The target is a UspA domain-containing protein from Liquorilactobacillus vini, or possibly one domain of it: MMKENQPPQLLVCLSNSASNRQTLRLAADLAAGRQAKLSGIYISQSSTLVNDPGLLANFRLAEDLGMKITILYGTDRVHLLSEYAKQKKITTLIYERGYLKG

The starting binder is a nanobody, numbered sequentially along its chain: QVQLVESGGGLVQAGGSLRLACIASGRTEGLYEMAWFRQAPGKEREFVAAINWIIDRTYYGESVKGRFTISRDNAKNTVYLQMNRLKPEDTAVYFCAARKDFGPGYRDEGEYDFWGQGTQVTVSS

Here is the predicted structure of the unmutated complex.
Amino acid sequence: MMKENQPPQLLVCLSNSASNRQTLRLAADLAAGRQAKLSGIYISQSSTLVNDPGLLANFRLAEDLGMKITILYGTDRVHLLSEYAKQKKITTLIYERGYLKG
Amino acid sequence: QVQLVESGGGLVQAGGSLRLACIASGRTEGLYEMAWFRQAPGKEREFVAAINWIIDRTYYGESVKGRFTISRDNAKNTVYLQMNRLKPEDTAVYFCAARKDFGPGYRDEGEYDFWGQGTQVTVSS
């Protein structure tokens, strides 16, 4: 049995909301159970990242949970996320309710 | 592209101090983590320290913990490495590195996309 293996690739969408913390913890539990690689993404509509205490707290939690975090910039969240997921061969996308609504 | 330029290297006696600087220029938007690595002759490149200024965290290799301090000047896109109580074992070329993601993997040279040319530090006994 010879396969070109990569571990499952879980990607968690980050936001500045307090509810994102539960999503981050659930994703870490799922990744541990699947022995998956876990990463996080934040898509900013601003060309610079503003000082947002809620967002920074979620970034810190994500790092504590073992997530490498990528920040992308642009207004078309769904497009950016889709292209990134294809490029990184993401097998599972994890996000809180409402994240994809514009 | 991001360009990184190190300075502050030189010859110093054991027990002395040096302060290295790394100035980032070019397309620096989206840089949130930078690191120092070092390479002694005949050895693999070794993680020294990293700083993440979006979440305000610093990290150190075990051999330098307590002696080296990494810091950043936000106004100048400059990261510093203050090296105190230098030992002959600290002799190496010191490289500045930067990445546009952050988090786990800060110790892994393969995670860094941008590198300086290096600055020589020589510690004599």
């Amino acid at each position: 049995m010879m396969k070109e293996n990569q571990p499952p690739q879980l990607l968690v969408c980050l936001s500045n909301s307090a509810s994102n913390r539960q999503t981050l913890r659930l994703a870490a539990d799922l990744a541990a159970g699947r022995q998956a690689k876990l990463s996080g993404i934040y898509i900013s509509q601003s060309s610079t990242l503003v000082n947002d205490p809620g967002l920074l707290a979620n970034f810190r939690l994500a790092e504590d949970l073992g997530m490498k975090i990528t920040i992308l910039y642009g207004t078309d969240r769904v497009h950016l996320l889709s292209e990134y997921a294809k490029q990184k061969k993401i097998t599972t996308l994890i996000y809180e309710r409402g994240y994809l609504k514009g | 592209q991001v360009q990184l330029v190190e300075s502050g290297g030189g010859l110093v006696q054991a027990g002395g101090s040096l302060r290295l600087a790394c100035i980032a220029s070019g397309r620096t938007e989206g840089l949130y983590e930078m690191a120092w690595f070092r390479q002694a002759p005949g050895k693999e490149r070794e993680f020294v320290a990293a700083i993440n200024w979006i979440i305000d965290r610093t990290y150190y290799g075990e051999s330098v913990k307590g002696r080296f301090t990494i810091s950043r000047d936000n106004a100048k896109n400059t990261v510093y490495l203050q090296m105190n109580r230098l030992k002959p074992e600290d002799t190496a070329v010191y490289f500045c590195a930067a990445r546009k993601d952050f988090g786990p993997g800060y110790r892994d040279e393969g995670e860094y996309d941008f590198w300086g040319q290096g600055t020589q530090v020589t510690v004599s006994s």

All structures and outcomes here are computed predictions, with no binding measurements behind them.

## Charges in CDR2 and CDR3

What does R57E/D101Q do to the starting nanobody? The mutant ranks worse, so the starting design remains the parent. Binder R57 forms salt bridges with E63 and D64 on a target helix, whereas E57 brings a negative charge close to E63. In CDR3, Q101 still lies against target K68 and gains a hydrogen bond to T70, but loses the salt bridge D101 makes with K68. The charge reversal is a likely culprit, though the pair does not isolate it.

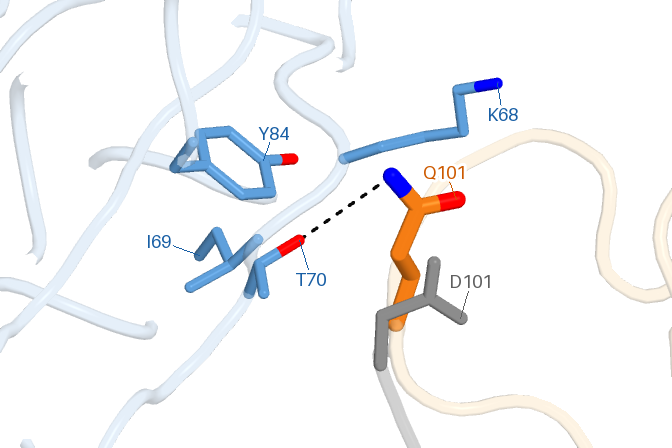
D101Q beside target K68, I69, T70 and Y84, with the old side chain gray, the new one orange and target residues blue. These views use one predicted model apiece and draw its polar contacts as dashes; some don't hold up in repeat predictions, and the text doesn't count them.

## Two CDR3 side chains

How does F102L/E111I fare? It is predicted to be very damaging, and no reliable complex emerges. In the parent, the F102 ring rests against target F59, I69 and I71, while its backbone hydrogen-bonds to that of I69. Binder E111 forms a salt bridge with target K68. Leucine may fill the hydrophobic patch less well, and isoleucine cannot pair with a charge, so either mutation could be responsible.

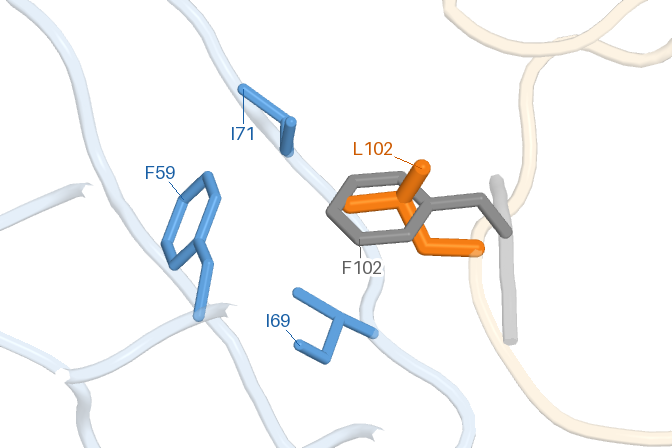
F102L with target F59, I69 and I71.

## Positions 32 and 52

Does Y32L/N52S make a difference? The ranking hardly moves, and the parent stays. In CDR1, Y32 touches target L49 and I71 and hydrogen-bonds to Y73, while L32 keeps only the I71 contact. Binder F102 also loses touch with I71. In CDR2, N52 merely grazes target E63, and serine makes no lasting contact. The tyrosine's extra interactions appear dispensable.

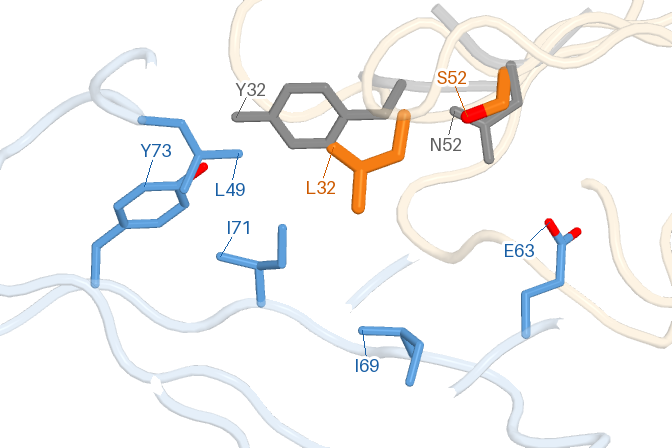
Y32L/N52S with target L49, E63, I69, I71 and Y73.

## Serine at 32, lysine at 99

What about Y32S/R99K? This mutant ranks far worse and cannot be placed on the target with confidence. Serine is too short to be likely to reproduce the contacts of Y32 with target L49, I71 and Y73. Binder R99 only brushes target K68, but it might support the shape of CDR3. The contacts do not settle which change matters.

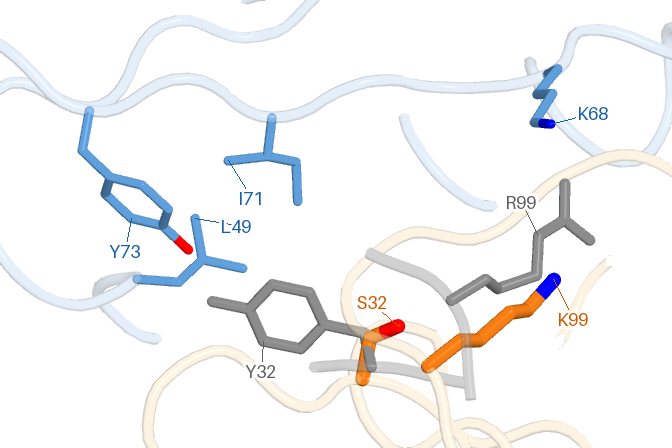
Y32S/R99K with target L49, K68, I71 and Y73.

## Leucine at 32, threonine at 101

How does Y32L/D101T compare with the parent? It is expected to help, and it becomes the new parent. L32 again touches only target I71, which binder F102 no longer reaches. T101 gives up the salt bridge to target K68 but stays against that side chain, and binder P104 now joins it there.

Since Y32L made little difference alongside N52S, D101T is the likelier source of the gain, although it is not tested alone. Threonine's compact, branched side chain may suit the hydrocarbon stem of the lysine.

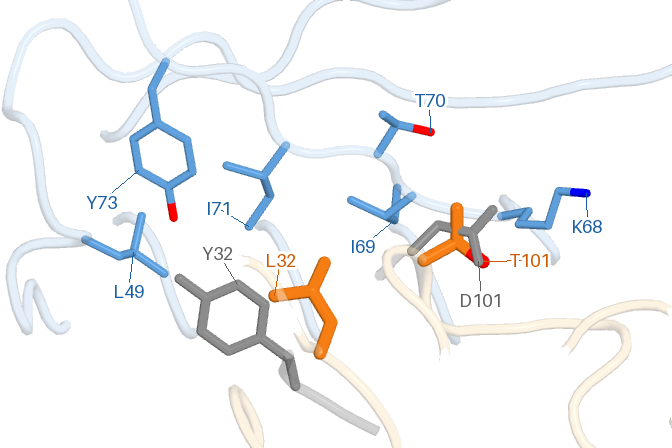
Y32L/D101T with target L49, K68, I69, T70, I71 and Y73.

## Aliphatic residues at 57 and 102

What follows from R57V/F102L? The mutant ranks far below the parent, with no dependable binding mode. Valine cannot supply the salt bridges from R57 to target E63 and D64, and it has less reach toward R60. Leucine removes the ring that meets target F59 and I69. Both mutants containing F102L fare badly, but each also loses a salt-bridging residue.

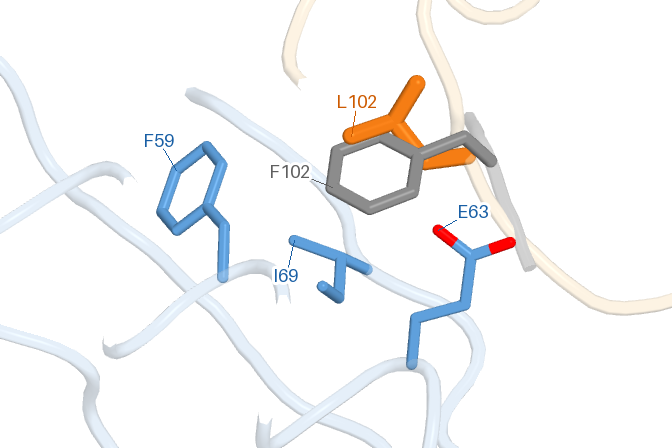
F102L with target F59, E63 and I69.

## Polar residues in CDR1 and CDR2

What is the effect of L32Q/I55D/R57H? It is expected to hurt badly, leaving the binder's position uncertain. The parent's L32 meets target I71, and I55 lies against F59 and R60 on the helix. Aspartate at 55 would put a charge next to an aromatic ring and near the acidic E63. Histidine, shorter and mostly neutral, is a poor substitute for R57's salt bridges. The three effects cannot be separated.

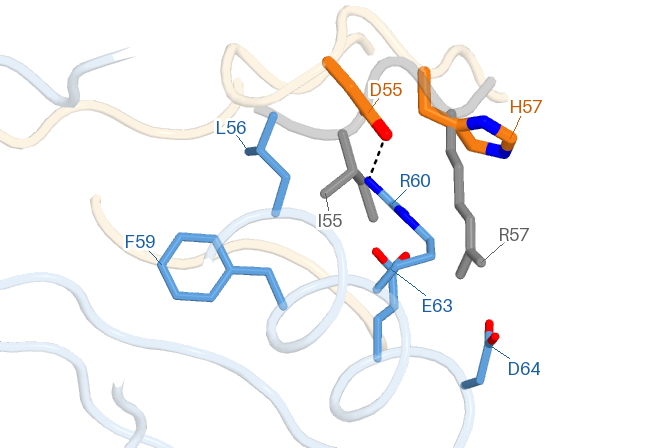
I55D/R57H with target L56, F59, R60, E63 and D64.

## Positions 54 and 103

Where does I54V/G103R rank? It falls far below the parent and yields no trustworthy complex. Binder I54 sits against target L49 and F59, and valine would shorten that hydrophobic reach. G103 lies just at the edge of contact with target E63 and M67. Arginine might seem a match for E63, but its bulk could crowd the site or distort a loop that relies on glycine's flexibility.

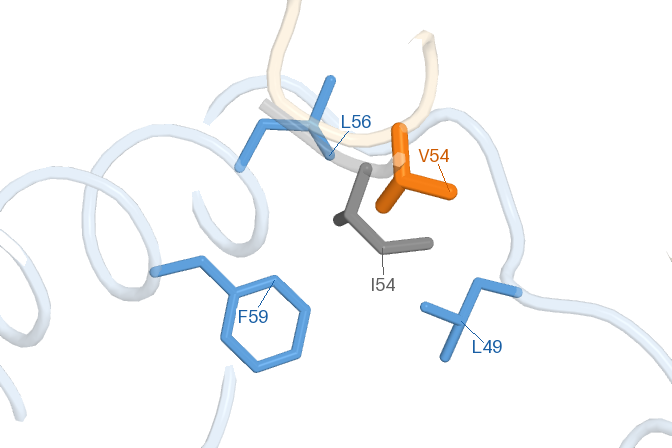
I54V with target L49, L56 and F59.

## Positions 33 and 110

What happens with E33A/G110S? The pair is predicted to be advantageous and is carried forward. In the parent, E33 of CDR1 sits close to target E63, putting two negative charges together. A33 makes no persistent target contact, nor does position 110 before or after. Binder Y106 now lies against E63 and hydrogen-bonds to it, while P104 loses its K68 contact. Relief of the repulsion is a plausible explanation, though S110 may contribute by shaping CDR3.

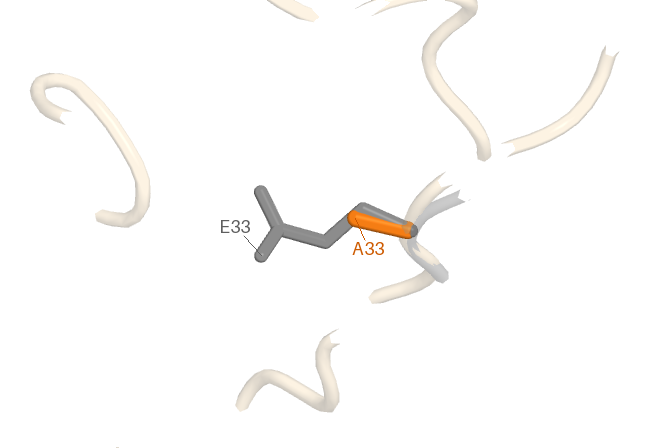
E33A, with no target residue near enough to be drawn.

## A stretch of CDR1

How does the design respond to L31I/L32N/M34S? The mutations are predicted to be tolerated, but bring no clear gain and are not kept. Binder positions 31 and 34 have no steady contact in either form, and N32 only skims target I71. Meanwhile binder F102 regains I71, and N52 hydrogen-bonds to target E63. These contacts may offset the loss of leucine, so position 32 need not be hydrophobic.

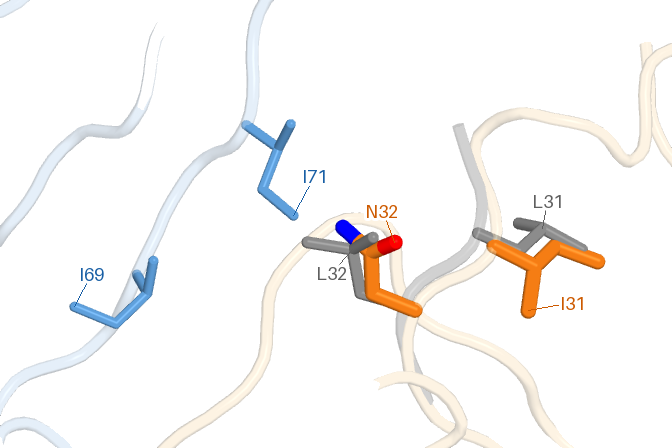
L31I/L32N with target I69 and I71.

## Hydroxyl groups at 59 and 101

What comes of Y59F/T101I? It is predicted to be highly damaging. Each mutation removes a hydroxyl group. Binder Y59 hydrogen-bonds to target E63, which phenylalanine scarcely reaches. T101 fits against target K68 and I69, yet the larger isoleucine makes only glancing contact with them.

Binder I54 also loses target F59, and P104 loses M67, although I55 gains a backbone hydrogen bond to R60. The pattern suggests a shift across the interface, which either mutation could start.

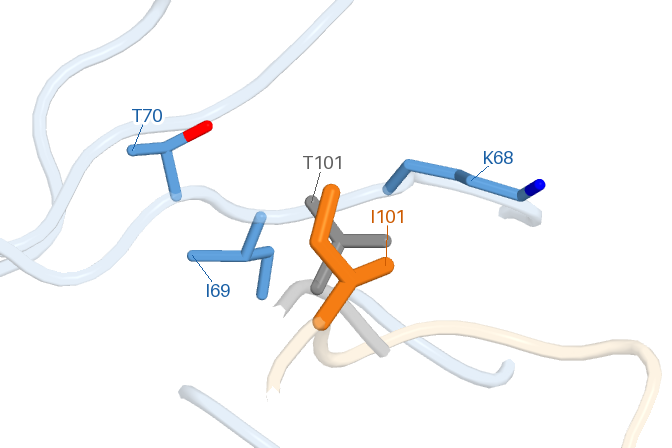
T101I with target K68, I69 and T70.

## Two CDR2 positions

How does N52Q/R57P turn out? It ranks far worse, and the prediction finds no convincing way to dock it. Glutamine lengthens a side chain that only just reaches target E63. Proline removes the charge that R57 offers to E63 and D64, and may also strain the backbone. The lost salt bridges are a reasonable suspect, with N52Q an untested alternative.

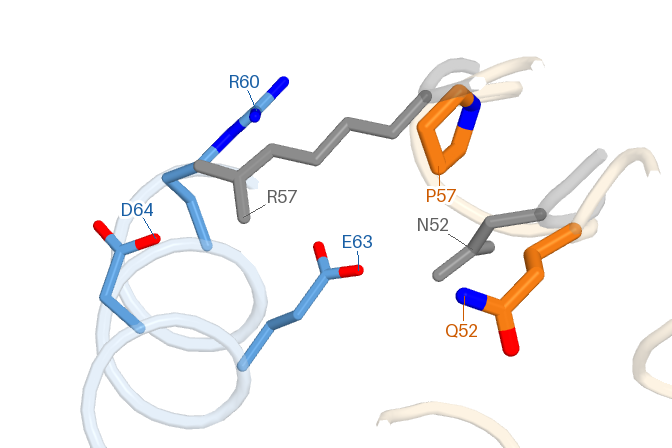
N52Q/R57P with target R60, E63 and D64.

## Small polar residues in the loops

What does E29S/G105T/R107S change? It ranks better and takes over as the parent. E29 in CDR1 makes only faint contact with target Y73, and none of the three new side chains touches the target consistently. Elsewhere, binder Y59 adds close contact to its hydrogen bond with target E63, and P104 returns to K68. The loops may settle more favorably, but the contacts do not show which mutation is responsible.

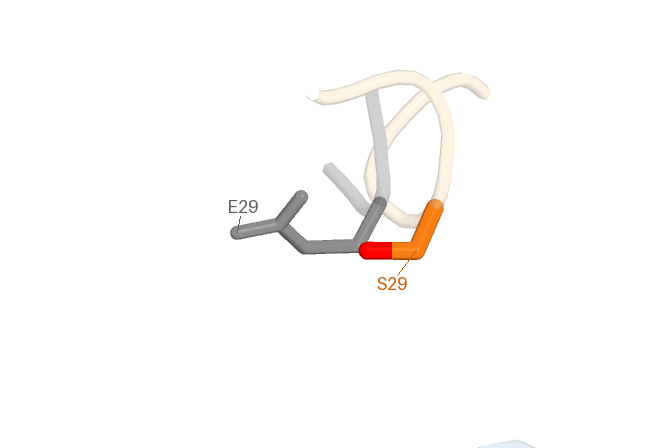
E29S, with no target residue close enough to appear.

## Positions 31 and 105

Does L31I/T105D alter the picture? It is expected to be about neutral, so the parent is retained. Neither binder position holds a contact with the target, before or after. Binder E111 lies more closely against target K68, with no clear benefit. Position 105 seems able to take a negative charge, probably because it stays clear of the target's acidic residues.

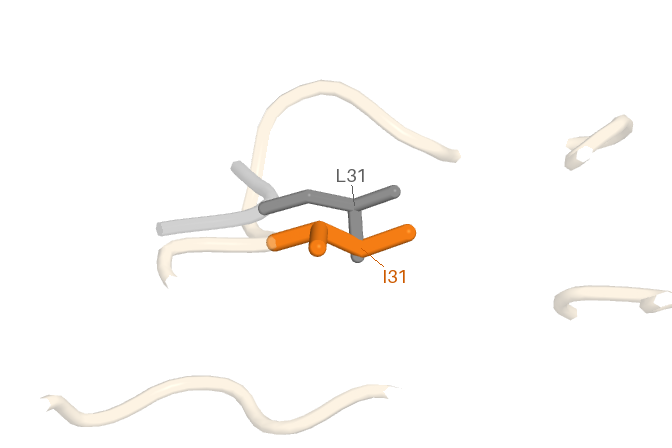
L31I, with no target residue within drawing range.

## Size changes in CDR2

What is the outlook for R57G/Y59W? It is expected to hurt severely, and no credible bound structure results. Both original residues engage target E63, R57 through a salt bridge and Y59 through a hydrogen bond and close contact. Glycine removes the first side chain altogether, along with its link to D64. Tryptophan is bulkier than tyrosine and places its hydrogen-bond donor differently, so E63 probably loses both partners.

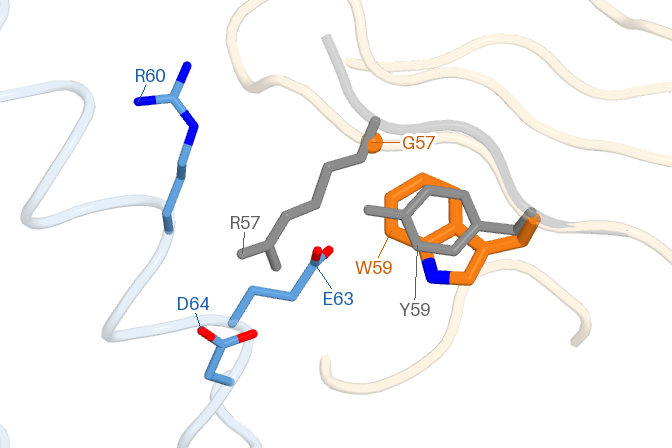
R57G/Y59W with target R60, E63 and D64, the mutant laid onto the parent's pose.

## Positions 57, 59 and 104

How does R57K/Y59F/P104Q perform? It ranks far worse, with no well-defined placement on the target. Lysine keeps the positive charge but may not span target E63 and D64 as arginine does. Phenylalanine lacks the hydroxyl that bonds to E63. Glutamine replaces a rigid proline nestled against target G66, M67 and K68. With three changes at once, this does not show that lysine alone would be harmful.

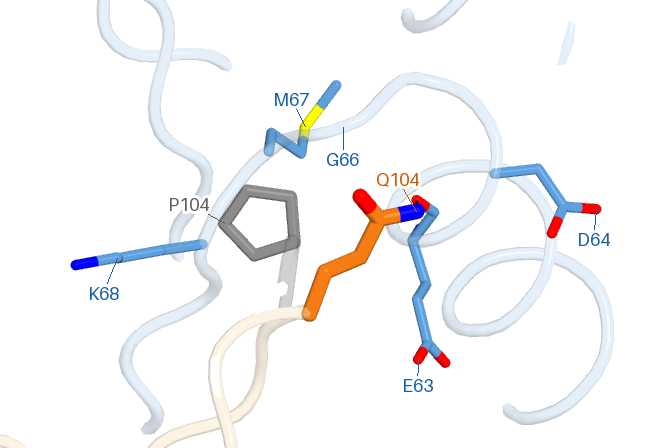
P104Q with target E63, D64, G66, M67 and K68.

## Leucines in CDR3

What does G103L/E111L bring? The prediction is that it is strongly damaging. L103 makes a real contact with target K68, which glycine only borders, and binder F102 gains a contact with E63. However, binder T101 loses K68, and L111 forfeits the salt bridge to it without finding another partner. The added hydrophobic contact apparently cannot make up for disturbing the arrangement around this lysine.

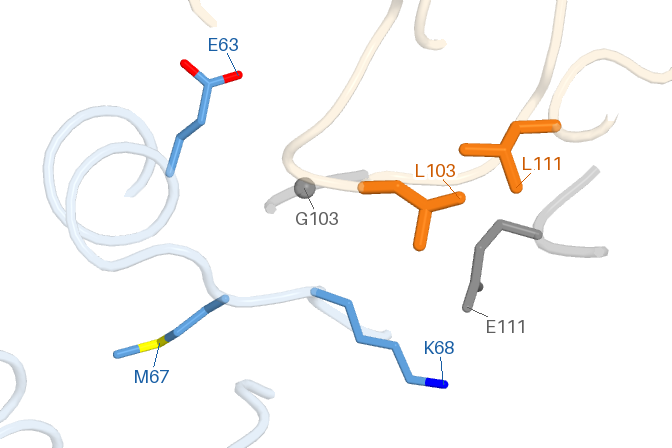
G103L/E111L with target E63, M67 and K68.

## Positions 30 and 32

Where does G30S/L32N leave the design? It ranks about level with the parent and is not adopted. Binder position 30 stays out of steady contact. N32 lightly brushes target I69 and I71 in place of leucine's firmer contact with I71, while binder I54 now reaches I71. As with the earlier L32N mutant, a neighbor seems to cover for the leucine.

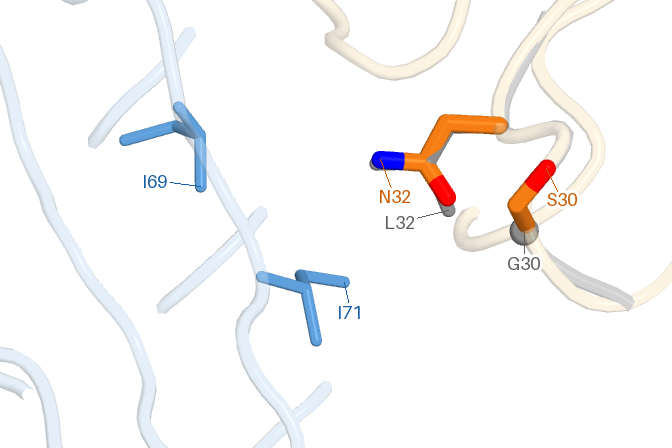
G30S/L32N with target I69 and I71.

## Smaller side chains in all three loops

What is predicted for L32G/I55V/Y106I? The mutant ranks far worse. G32 loses target I71, and V55 keeps R60 but exchanges F59 for L56. I106 no longer engages target E63, which the tyrosine both touches and hydrogen-bonds. Binder Y59 also loosens against E63, and P104 loses K68. New contacts from binder N52, I54 and T101 to target E63, I71 and I69, respectively, do not appear to compensate for these combined losses.

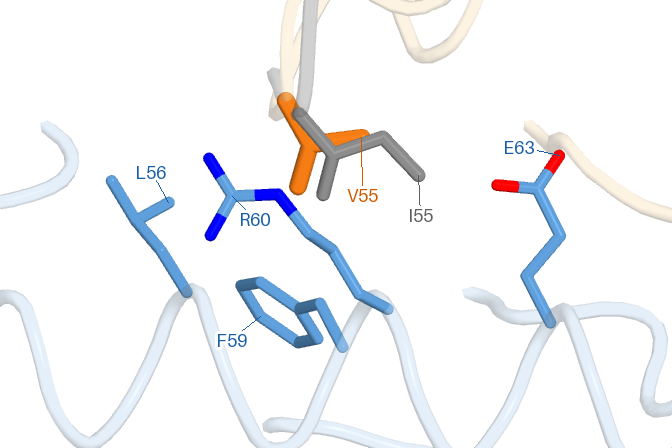
I55V with target L56, F59, R60 and E63.

## What the predictions favor

The best design carries E29S/Y32L/E33A/D101T/G105T/R107S/G110S. It ranks far better than the start and has a confidently predicted interface: QVQLVESGGGLVQAGGSLRLACIASGRTSGLLAMAWFRQAPGKEREFVAAINWIIDRTYYGESVKGRFTISRDNAKNTVYLQMNRLKPEDTAVYFCAARKTFGPTYSDESEYDFWGQGTQVTVSS

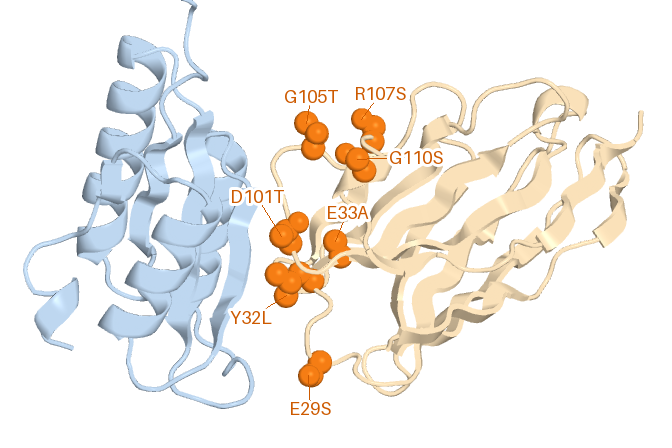
The final complex, with the target pale blue, the binder pale orange and side chains that differ from the start as orange spheres.

At the target's acidic helix face, the predictions favor arginine at binder position 57 to pair with E63 and D64, and tyrosines at 59 and 106 to hydrogen-bond to E63. For the neighboring hydrophobic patch, they favor I54 against target L49 and F59, I55 against F59 and R60, and F102 against F59 and I69, with a backbone hydrogen bond to the strand at I69.

Target K68 appears best served by binder T101 and P104 alongside it and E111 supplying the opposite charge, with position 103 left as glycine. Binder position 32 accepts tyrosine, leucine or asparagine, and positions 31 and 105 also allow some variation.

The predictions argue against placing acids near target E63, removing its hydrogen-bond partners, shrinking the central hydrophobic residues or adding bulk at binder position 103. Because every mutant combines changes, these preferences are inferences from the overall pattern.